# Fitting an antibody to the helical face of a YlxR family protein

A surface that mixes charged and hydrophobic side chains poses a double problem. A binder must cover the nonpolar groups while offering partners to the polar ones it takes out of water. The helical site considered here, on a YlxR family protein from the Terrabacteria group, is such a surface, and the binder is an antibody Fv.

Target sequence: MRNNKIPMRSCVGCREKKEKKDLLRIVRTPDMEIKIDPKGKAPGRGAYLCKKEECLHKAIKNKNLSRALEMELSDDLIVELNNQVLKHE

Starting design: VH: EVQLVQSGAEVKKPGSSVKVSCKASGYTFTTHDISWVRQAPGQGLEWMGEIDPSDGTAYYAQKFQGRVTITADESTSTAYMELSSLRSEDTAVYYCARDGYPMVKAFYWGQGTLVTVSS VL: NFMLTQPHSVSESPGKTVTISCTRSSGKISNFYRQWYQQRPGSAPTTVIYRNNERLSGVPDRFSGSIDSSSNSASLTISGLKTEDEADYYCQSYQLSIRVAVFGGGTKLTVL

Backbone model:
Amino acid sequence: MRNNKIPMRSCVGCREKKEKKDLLRIVRTPDMEIKIDPKGKAPGRGAYLCKKEECLHKAIKNKNLSRALEMELSDDLIVELNNQVLKHE
Amino acid sequence: EVQLVQSGAEVKKPGSSVKVSCKASGYTFTTHDISWVRQAPGQGLEWMGEIDPSDGTAYYAQKFQGRVTITADESTSTAYMELSSLRSEDTAVYYCARDGYPMVKAFYWGQGTLVTVSS
Amino acid sequence: NFMLTQPHSVSESPGKTVTISCTRSSGKISNFYRQWYQQRPGSAPTTVIYRNNERLSGVPDRFSGSIDSSSNSASLTISGLKTEDEADYYCQSYQLSIRVAVFGGGTKLTVL
């Protein structure tokens, strides 16, 4: 076995470090489209979020999500993200 | 039990400022936003703005941008709303309200503070 | 930005059912939660419904909230109407992208 180090990422909402597998990845693709990446494999600029509505709300409100993705979030995208977070809760 | 207790009624002259306080208890002050809403006599509810007490960031409705300042003091668990350059049209009851979770605003309400602006 | 439109007044007899509408002018009604507030004369508003259809503790189950996507509206329904239900009722929604809450204009409910 090579190395067993568990990758860690910070949630853009609560700022806590969590195991990458426990976070939801949100990606801005090369086509400048924002989508949820549950497998963590999509190409593009990623941000990580706890699977909690509170963390999504905070990340949008304080602009940490838009800043991490370097793109403004539309109301329609915010609704889509919220619906996906609720599915994981 | 969540409680929001506001400062007493005020009578102000046009051109002056008013600062209304909102003391919160029954929860950890920094965990929820505080919103400010006013109601002119015989009128509906009008959103003024909000503050996140955890970092002091405030957001304002466009109508009040430049005249309203919303602040929070974590050490006293108190939010403040200051409205400057008062006019008679600013005569209203001013409410603070704590939001709920998540994306639920104005969930628990203070008793209101009457501000009367008369020349 | 958007507006929430409510009827100015509604009236109905005790024991009957009344529905107060709250129509969103632009964007989808499902985008953000609707709250409903009751305000009796001389009193602060109190929350009745949050998250579209959840009742605050102590609110009778004859109060209910719903969303209708086809008409882009939310509704507060009060069944078994009682004279103590006579009040002003406001709907509200929060637009997170601009961090502004929007209230409807309010509906005066009269119980005759």

All structures and changes in binding are computed, not measured. Numbering runs sequentially along each chain, and residues without a chain label belong to the target.

## 1. Heavy-chain Y59M/Y101V

Two tyrosines, in CDR-H2 and CDR-H3, give way to smaller nonpolar residues. Their contacts are unknown because the starting design cannot be placed reliably on the target. The variant is predicted to bind much more tightly and becomes the running best. Neither new residue holds a steady contact, so the gain has no evident explanation.

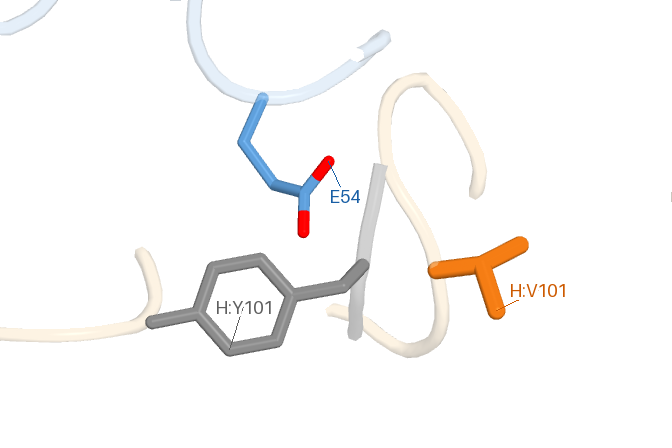
Heavy-chain Y101V near target Glu54, with the old side chain gray, the new one orange and the target blue. The close-ups each come from a single predicted structure, whose polar contacts are dashed; a bond that most other predictions lack is treated as absent in the text.

## 2. Heavy-chain M103W and light-chain S97Y

Heavy-chain Met103 rests against target His57, while light-chain Ser97 hydrogen-bonds to Asp75 and makes a backbone hydrogen bond with Lys63. Predicted affinity is essentially unchanged, and the running best stands.

The tryptophan hydrogen-bonds to Glu53 and Asn82 and also covers Leu56, His57, Ile60 and Ile78. The tyrosine lies against Lys63, Ser66, Glu72, Leu73 and Ile78. However, CDR-H2 loses its salt bridges and hydrogen bond to Lys58, which may cancel the added packing.

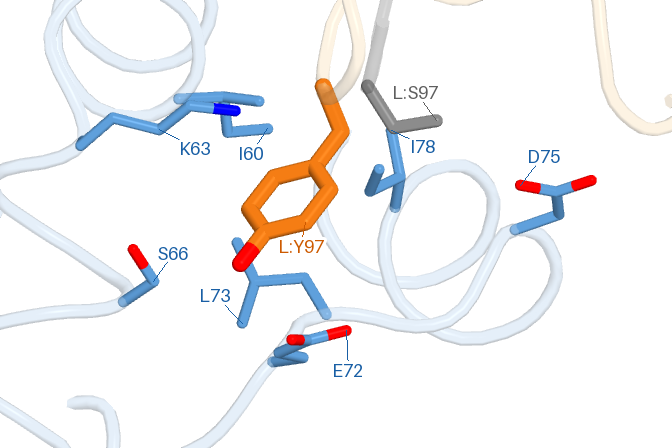
Light-chain S97Y among target residues including Lys63, Glu72, Leu73 and Ile78.

## 3. Heavy-chain P102I and light-chain F32N/R99N

Heavy-chain Pro102 touches target Glu53, Glu54 and His57. Light-chain Phe32 lies on Asp75, and light-chain Arg99 sits against the like-charged Lys61. The modelled interaction gets much weaker, and the mutations are dropped. No dependable pose remains from which to assign a cause.

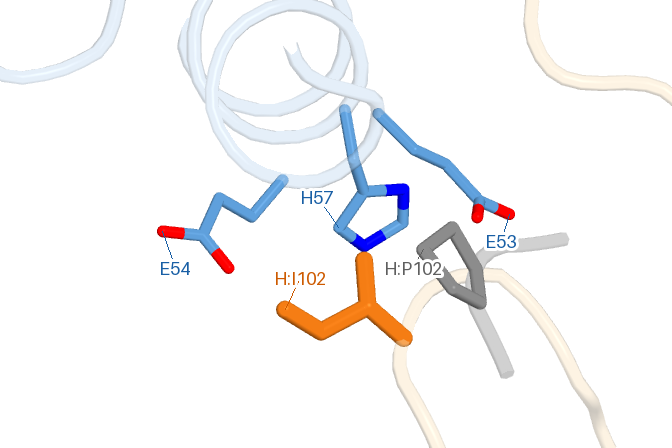
Heavy-chain P102I with target Glu53, Glu54 and His57.

## 4. Heavy-chain P102I/M103L and light-chain R99K

The neighboring proline and methionine both touch target His57, and the arginine adjoins Lys61. This variant comes out far behind in the prediction, again without a well-defined complex. Leucine and lysine are conservative replacements, so suspicion falls on losing proline's backbone constraint, though this step does not isolate it.

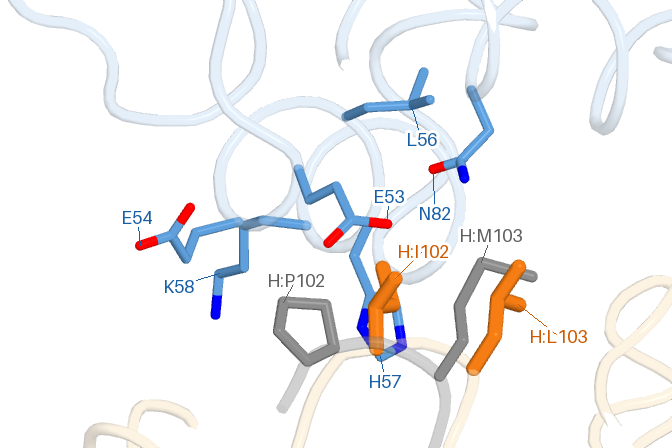
Heavy-chain P102I/M103L laid onto the earlier pose, near target Glu53, Glu54, His57 and Asn82.

## 5. Heavy-chain P102I/M103F

The same pair beside target His57 now becomes isoleucine and phenylalanine. Predicted affinity decreases sharply. Isoleucine keeps the proline's partners and phenylalanine adds Glu53 and Asn82, but the CDR-H2 links to Lys58 disappear. Step 2 loses those links without a net penalty, so they are probably only part of the reason.

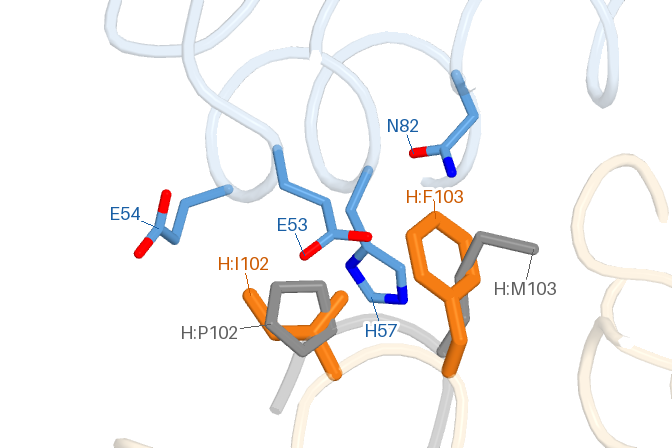
Heavy-chain P102I/M103F with target Glu53, Glu54, His57 and Asn82.

## 6. Heavy-chain F107L

Heavy-chain Phe107, near the end of CDR-H3, has no lasting contact with the target. With leucine there, the modelled interaction gets stronger, and the mutation is carried forward.

Leucine makes no steady contact either. Instead, heavy-chain Val101 now meets Glu54 and His57, and heavy-chain Met103 gains a backbone hydrogen bond with His57, although a salt bridge to Lys58 and packing against Glu53 are lost. The smaller residue probably lets the loop settle differently.

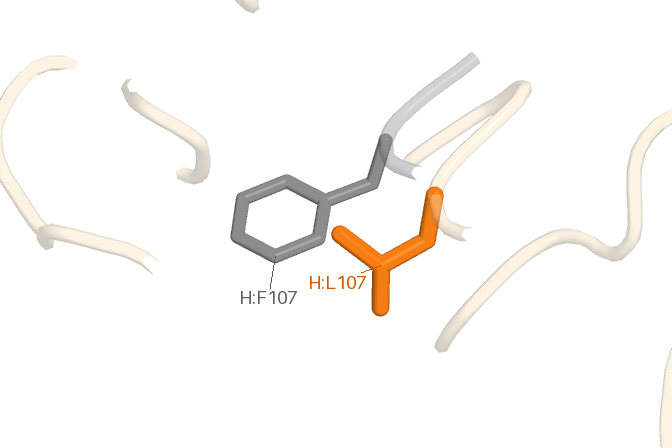
Heavy-chain F107L, with no target residue near enough to draw.

## 7. Heavy-chain T57N/P102I

Heavy-chain Thr57 has no steady partner, while heavy-chain Pro102 now lies against target Glu54, His57 and Lys58. The double mutant is predicted to bind far more weakly. The asparagine stays unengaged, and the isoleucine meets Glu53, Leu56, His57 and Asn82. Heavy-chain Met103 loses its hold on His57, suggesting a disturbed loop.

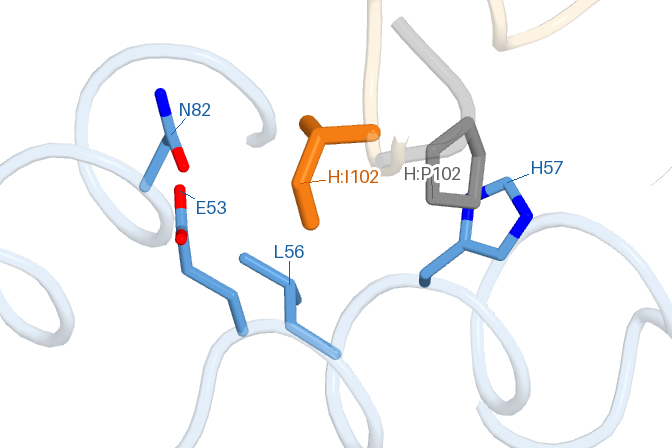
Heavy-chain P102I near target Glu53, Leu56, His57 and Asn82, with the old binder laid onto the new pose.

## 8. Heavy-chain V101Y and light-chain F32N

The valine touches target Glu54 and His57, and the phenylalanine touches Asp75. In the prediction, the pair comes out far behind the running best.

Tyrosine extends to Glu53, and asparagine hydrogen-bonds to Asp75. Heavy-chain Met103 leaves His57 for Ile78 and Val79, and light-chain Lys28 loses its salt bridge with Asp76. The new contacts apparently do not repay these losses in this loop.

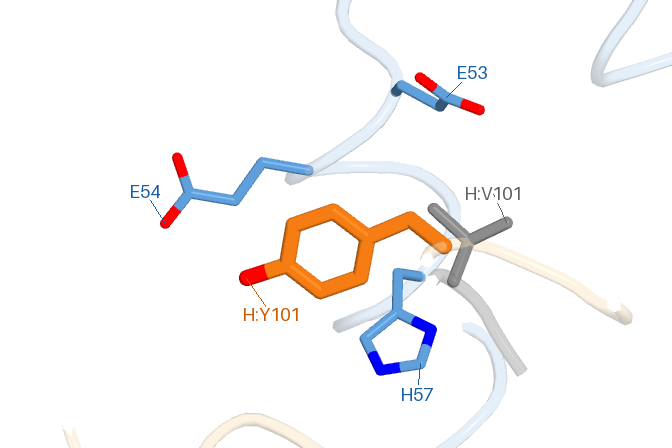
Heavy-chain V101Y near target Glu53, Glu54 and His57, with the old binder laid onto the new pose.

## 9. Heavy-chain P102I and light-chain F32N/R34V

The proline contacts target Glu54, His57 and Lys58, the phenylalanine contacts Asp75, and the arginine has no regular partner. A large decrease in predicted affinity follows. Isoleucine reaches Leu56 and His57, but neither new light-chain residue engages the target. Heavy-chain Val101 and Met103 both lose His57, a plausible source of the penalty.

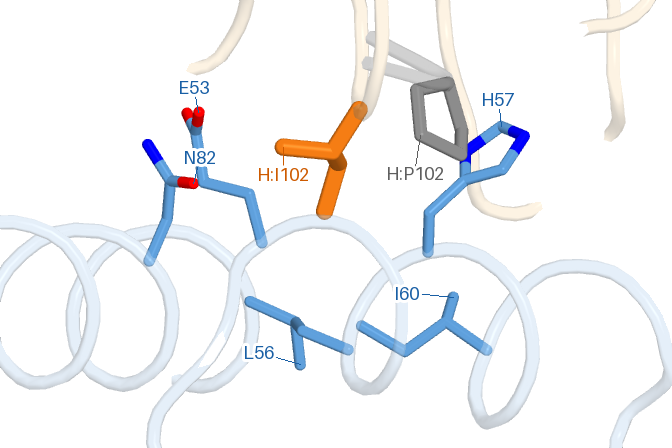
Heavy-chain P102I near target Leu56, His57 and Ile60, with the old binder laid onto the new pose.

## 10. Heavy-chain P102I

Here the proline beside target Glu54, His57 and Lys58 is replaced alone. The modelled interaction gets much weaker.

The pose shifts, and isoleucine touches Glu53, Leu56, His57 and Asn82, with a backbone hydrogen bond to His57. Heavy-chain Met103 trades His57 for Ile78, and heavy-chain Val101 trades Glu54 for Glu53. This mutation is enough to do the damage, perhaps because the surrounding residues suit the shifted pose poorly.

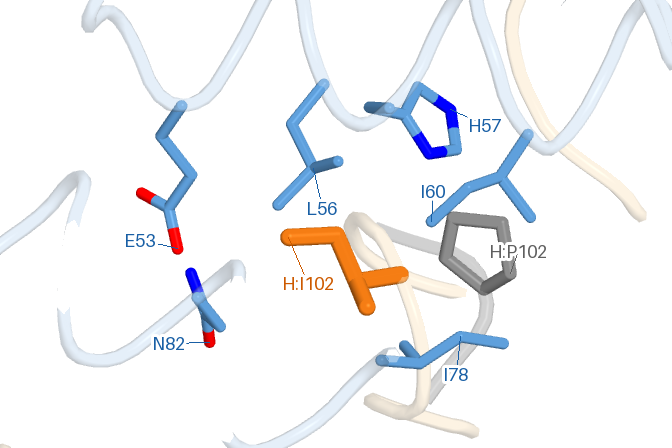
Heavy-chain P102I near target Glu53, Leu56, His57 and Asn82, with the old binder laid onto the new pose.

## 11. Light-chain R51K/R99N

Light-chain Arg51 forms a salt bridge with target Glu53, whereas light-chain Arg99 abuts the positive Lys61. The variant is predicted to bind much more weakly.

Lysine keeps the charge but not the bridge, possibly for lack of arginine's reach. Asparagine only grazes Lys61, whose salt bridge passes from heavy-chain Asp52 to heavy-chain Glu50, and CDR-H3 loses contacts with His57. Either mutation could contribute.

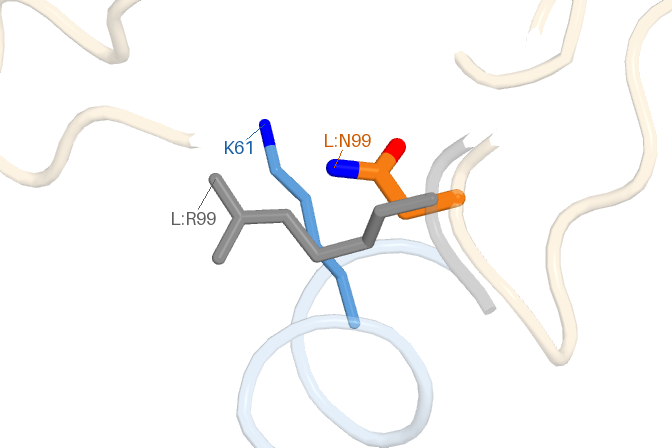
Light-chain R99N beside target Lys61.

## 12. Light-chain R51D

The arginine paired with target Glu53 becomes an acid. Predicted affinity decreases steeply. Aspartate puts a negative charge near the glutamate, and this switch from attraction to repulsion is the likely cause.

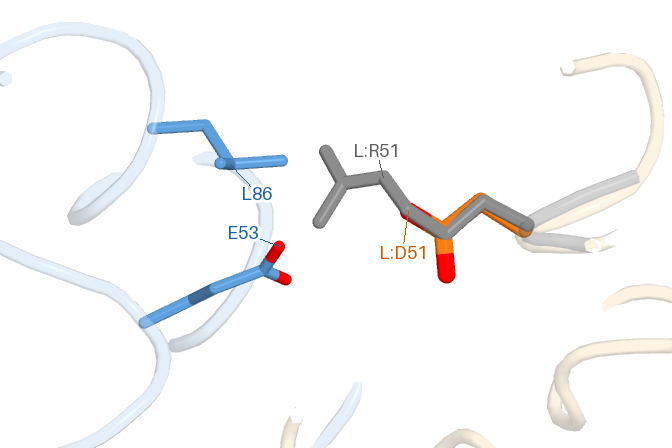
Light-chain R51D with target Glu53 and Leu86.

## 13. Heavy-chain V101Y/P102I and light-chain F32N

The valine and proline share target Glu54 and His57, the proline also touches Lys58, and the phenylalanine rests on Asp75. The triple mutant comes out ahead in the prediction and becomes the running best.

In a shifted pose, tyrosine covers Glu53, Glu54 and His57, isoleucine fits against Leu56, His57, Ile78 and Asn82, and asparagine hydrogen-bonds to Asp75. Heavy-chain Met103 moves from His57 to Asp75, Ile78 and Val79, while the salt bridge to Asp76 is lost.

These are exactly the mutations of steps 8 and 10, each a large predicted loss. Their effects are therefore not additive. Plausibly, isoleucine supplies hydrophobic packing that proline cannot, while tyrosine and asparagine steady the pose it requires.

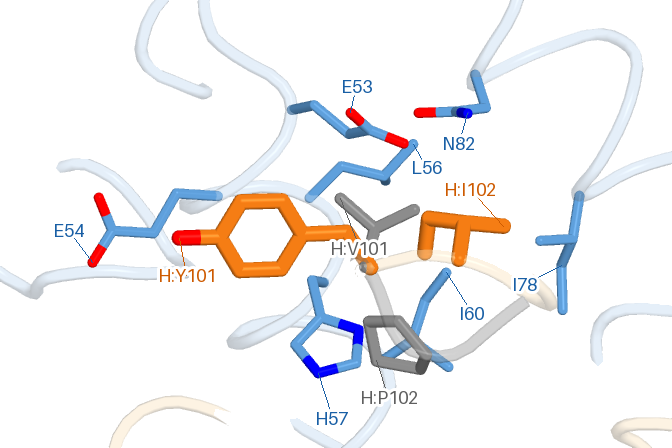
Heavy-chain V101Y/P102I near target Glu54, Leu56, His57 and Ile78, with the old binder laid onto the new pose.

## 14. Light-chain S97Y

The serine now makes a backbone hydrogen bond with target Asp75. Predicted affinity stays about level, and the mutation is not kept. Tyrosine preserves the same bond, which probably depends little on the side chain.

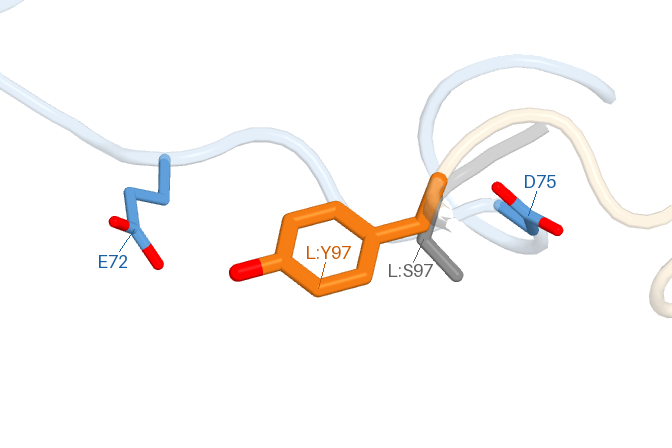
Light-chain S97Y with target Glu72 and Asp75.

## 15. Heavy-chain I102L and light-chain R51E

The isoleucine contacts target Leu56, His57, Ile78 and Asn82, while the arginine pairs with Glu53 and leans on Leu86. The modelled interaction gets far weaker.

Leucine exchanges Ile78 for Ile60 and gains a backbone hydrogen bond with His57. Glutamate hydrogen-bonds to Asn82 but sits near Glu53. Repulsion is the likely problem, as in step 12, although leucine may share the blame.

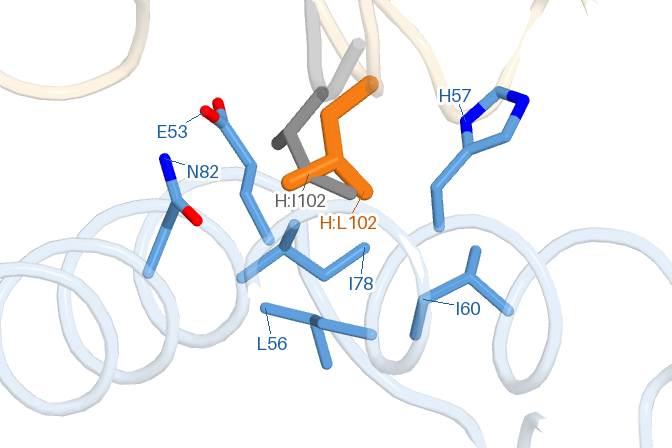
Heavy-chain I102L among target residues including Leu56, His57, Ile60 and Ile78.

## 16. Heavy-chain Y101N/M103F and light-chain L96F

The tyrosine covers target Glu53, Glu54 and His57, and the methionine covers Asp75, Ile78 and Val79. The leucine touches Ile78 and makes a backbone hydrogen bond with Asp75. This variant is predicted to bind far more weakly and is set aside.

Asparagine retains only His57. Both phenylalanines press on Ile78, and heavy-chain Ile102 moves from Leu56 and Asn82 to Ile60 and Lys61. Lost tyrosine packing and crowding by the new rings are both possible causes.

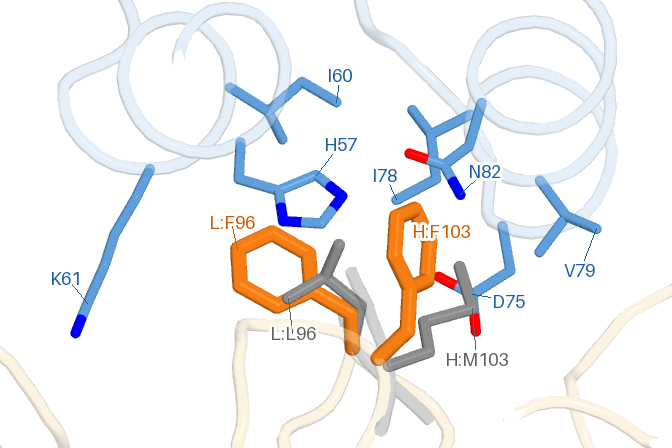
Heavy-chain M103F and light-chain L96F near target His57, Ile60, Ile78 and Val79.

## What the site favors

The best design overall is that of step 13: VH: EVQLVQSGAEVKKPGSSVKVSCKASGYTFTTHDISWVRQAPGQGLEWMGEIDPSDGTAMYAQKFQGRVTITADESTSTAYMELSSLRSEDTAVYYCARDGYIMVKALYWGQGTLVTVSS VL: NFMLTQPHSVSESPGKTVTISCTRSSGKISNNYRQWYQQRPGSAPTTVIYRNNERLSGVPDRFSGSIDSSSNSASLTISGLKTEDEADYYCQSYQLSIRVAVFGGGTKLTVL

It differs from the start by heavy-chain Y59M/P102I/F107L and light-chain F32N, with heavy-chain Tyr101 restored. It is predicted to bind far more tightly than the start, through a confidently modelled interface.

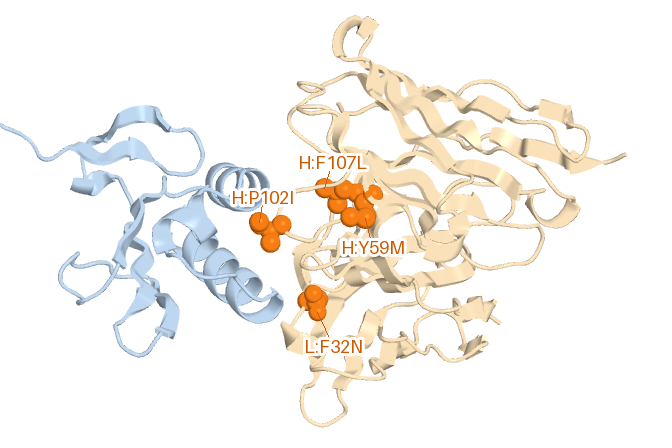
The final complex, with the target pale blue, the binder pale orange and side chains that differ from the start as orange spheres.

The predictions favor a largely nonpolar CDR-H3 spanning the target's helices. Heavy-chain Tyr101 lays a broad ring over Glu53, Glu54 and His57, heavy-chain Ile102 puts a branched side chain against Leu56 and Ile78, and the flexible heavy-chain Met103 reaches Ile78 and Val79. Leucine at heavy-chain position 107 appears to support this loop indirectly.

Around that center, they favor matched polar groups. Light-chain Arg51 pairs with Glu53, and heavy-chain Asp33 and Asp52 pair with target Lys61. Light-chain Tyr33 hydrogen-bonds to Asn82 and Asn83, while Asp75 is held by light-chain Asn32 and by backbone bonds at light-chain positions 96 and 97.

The predictions disfavor an acid facing Glu53 and give no reward for extra aromatic bulk at light-chain position 97. They also disfavor an isolated proline-to-isoleucine change at heavy-chain position 102, which pays in this series only alongside both heavy-chain Tyr101 and light-chain Asn32.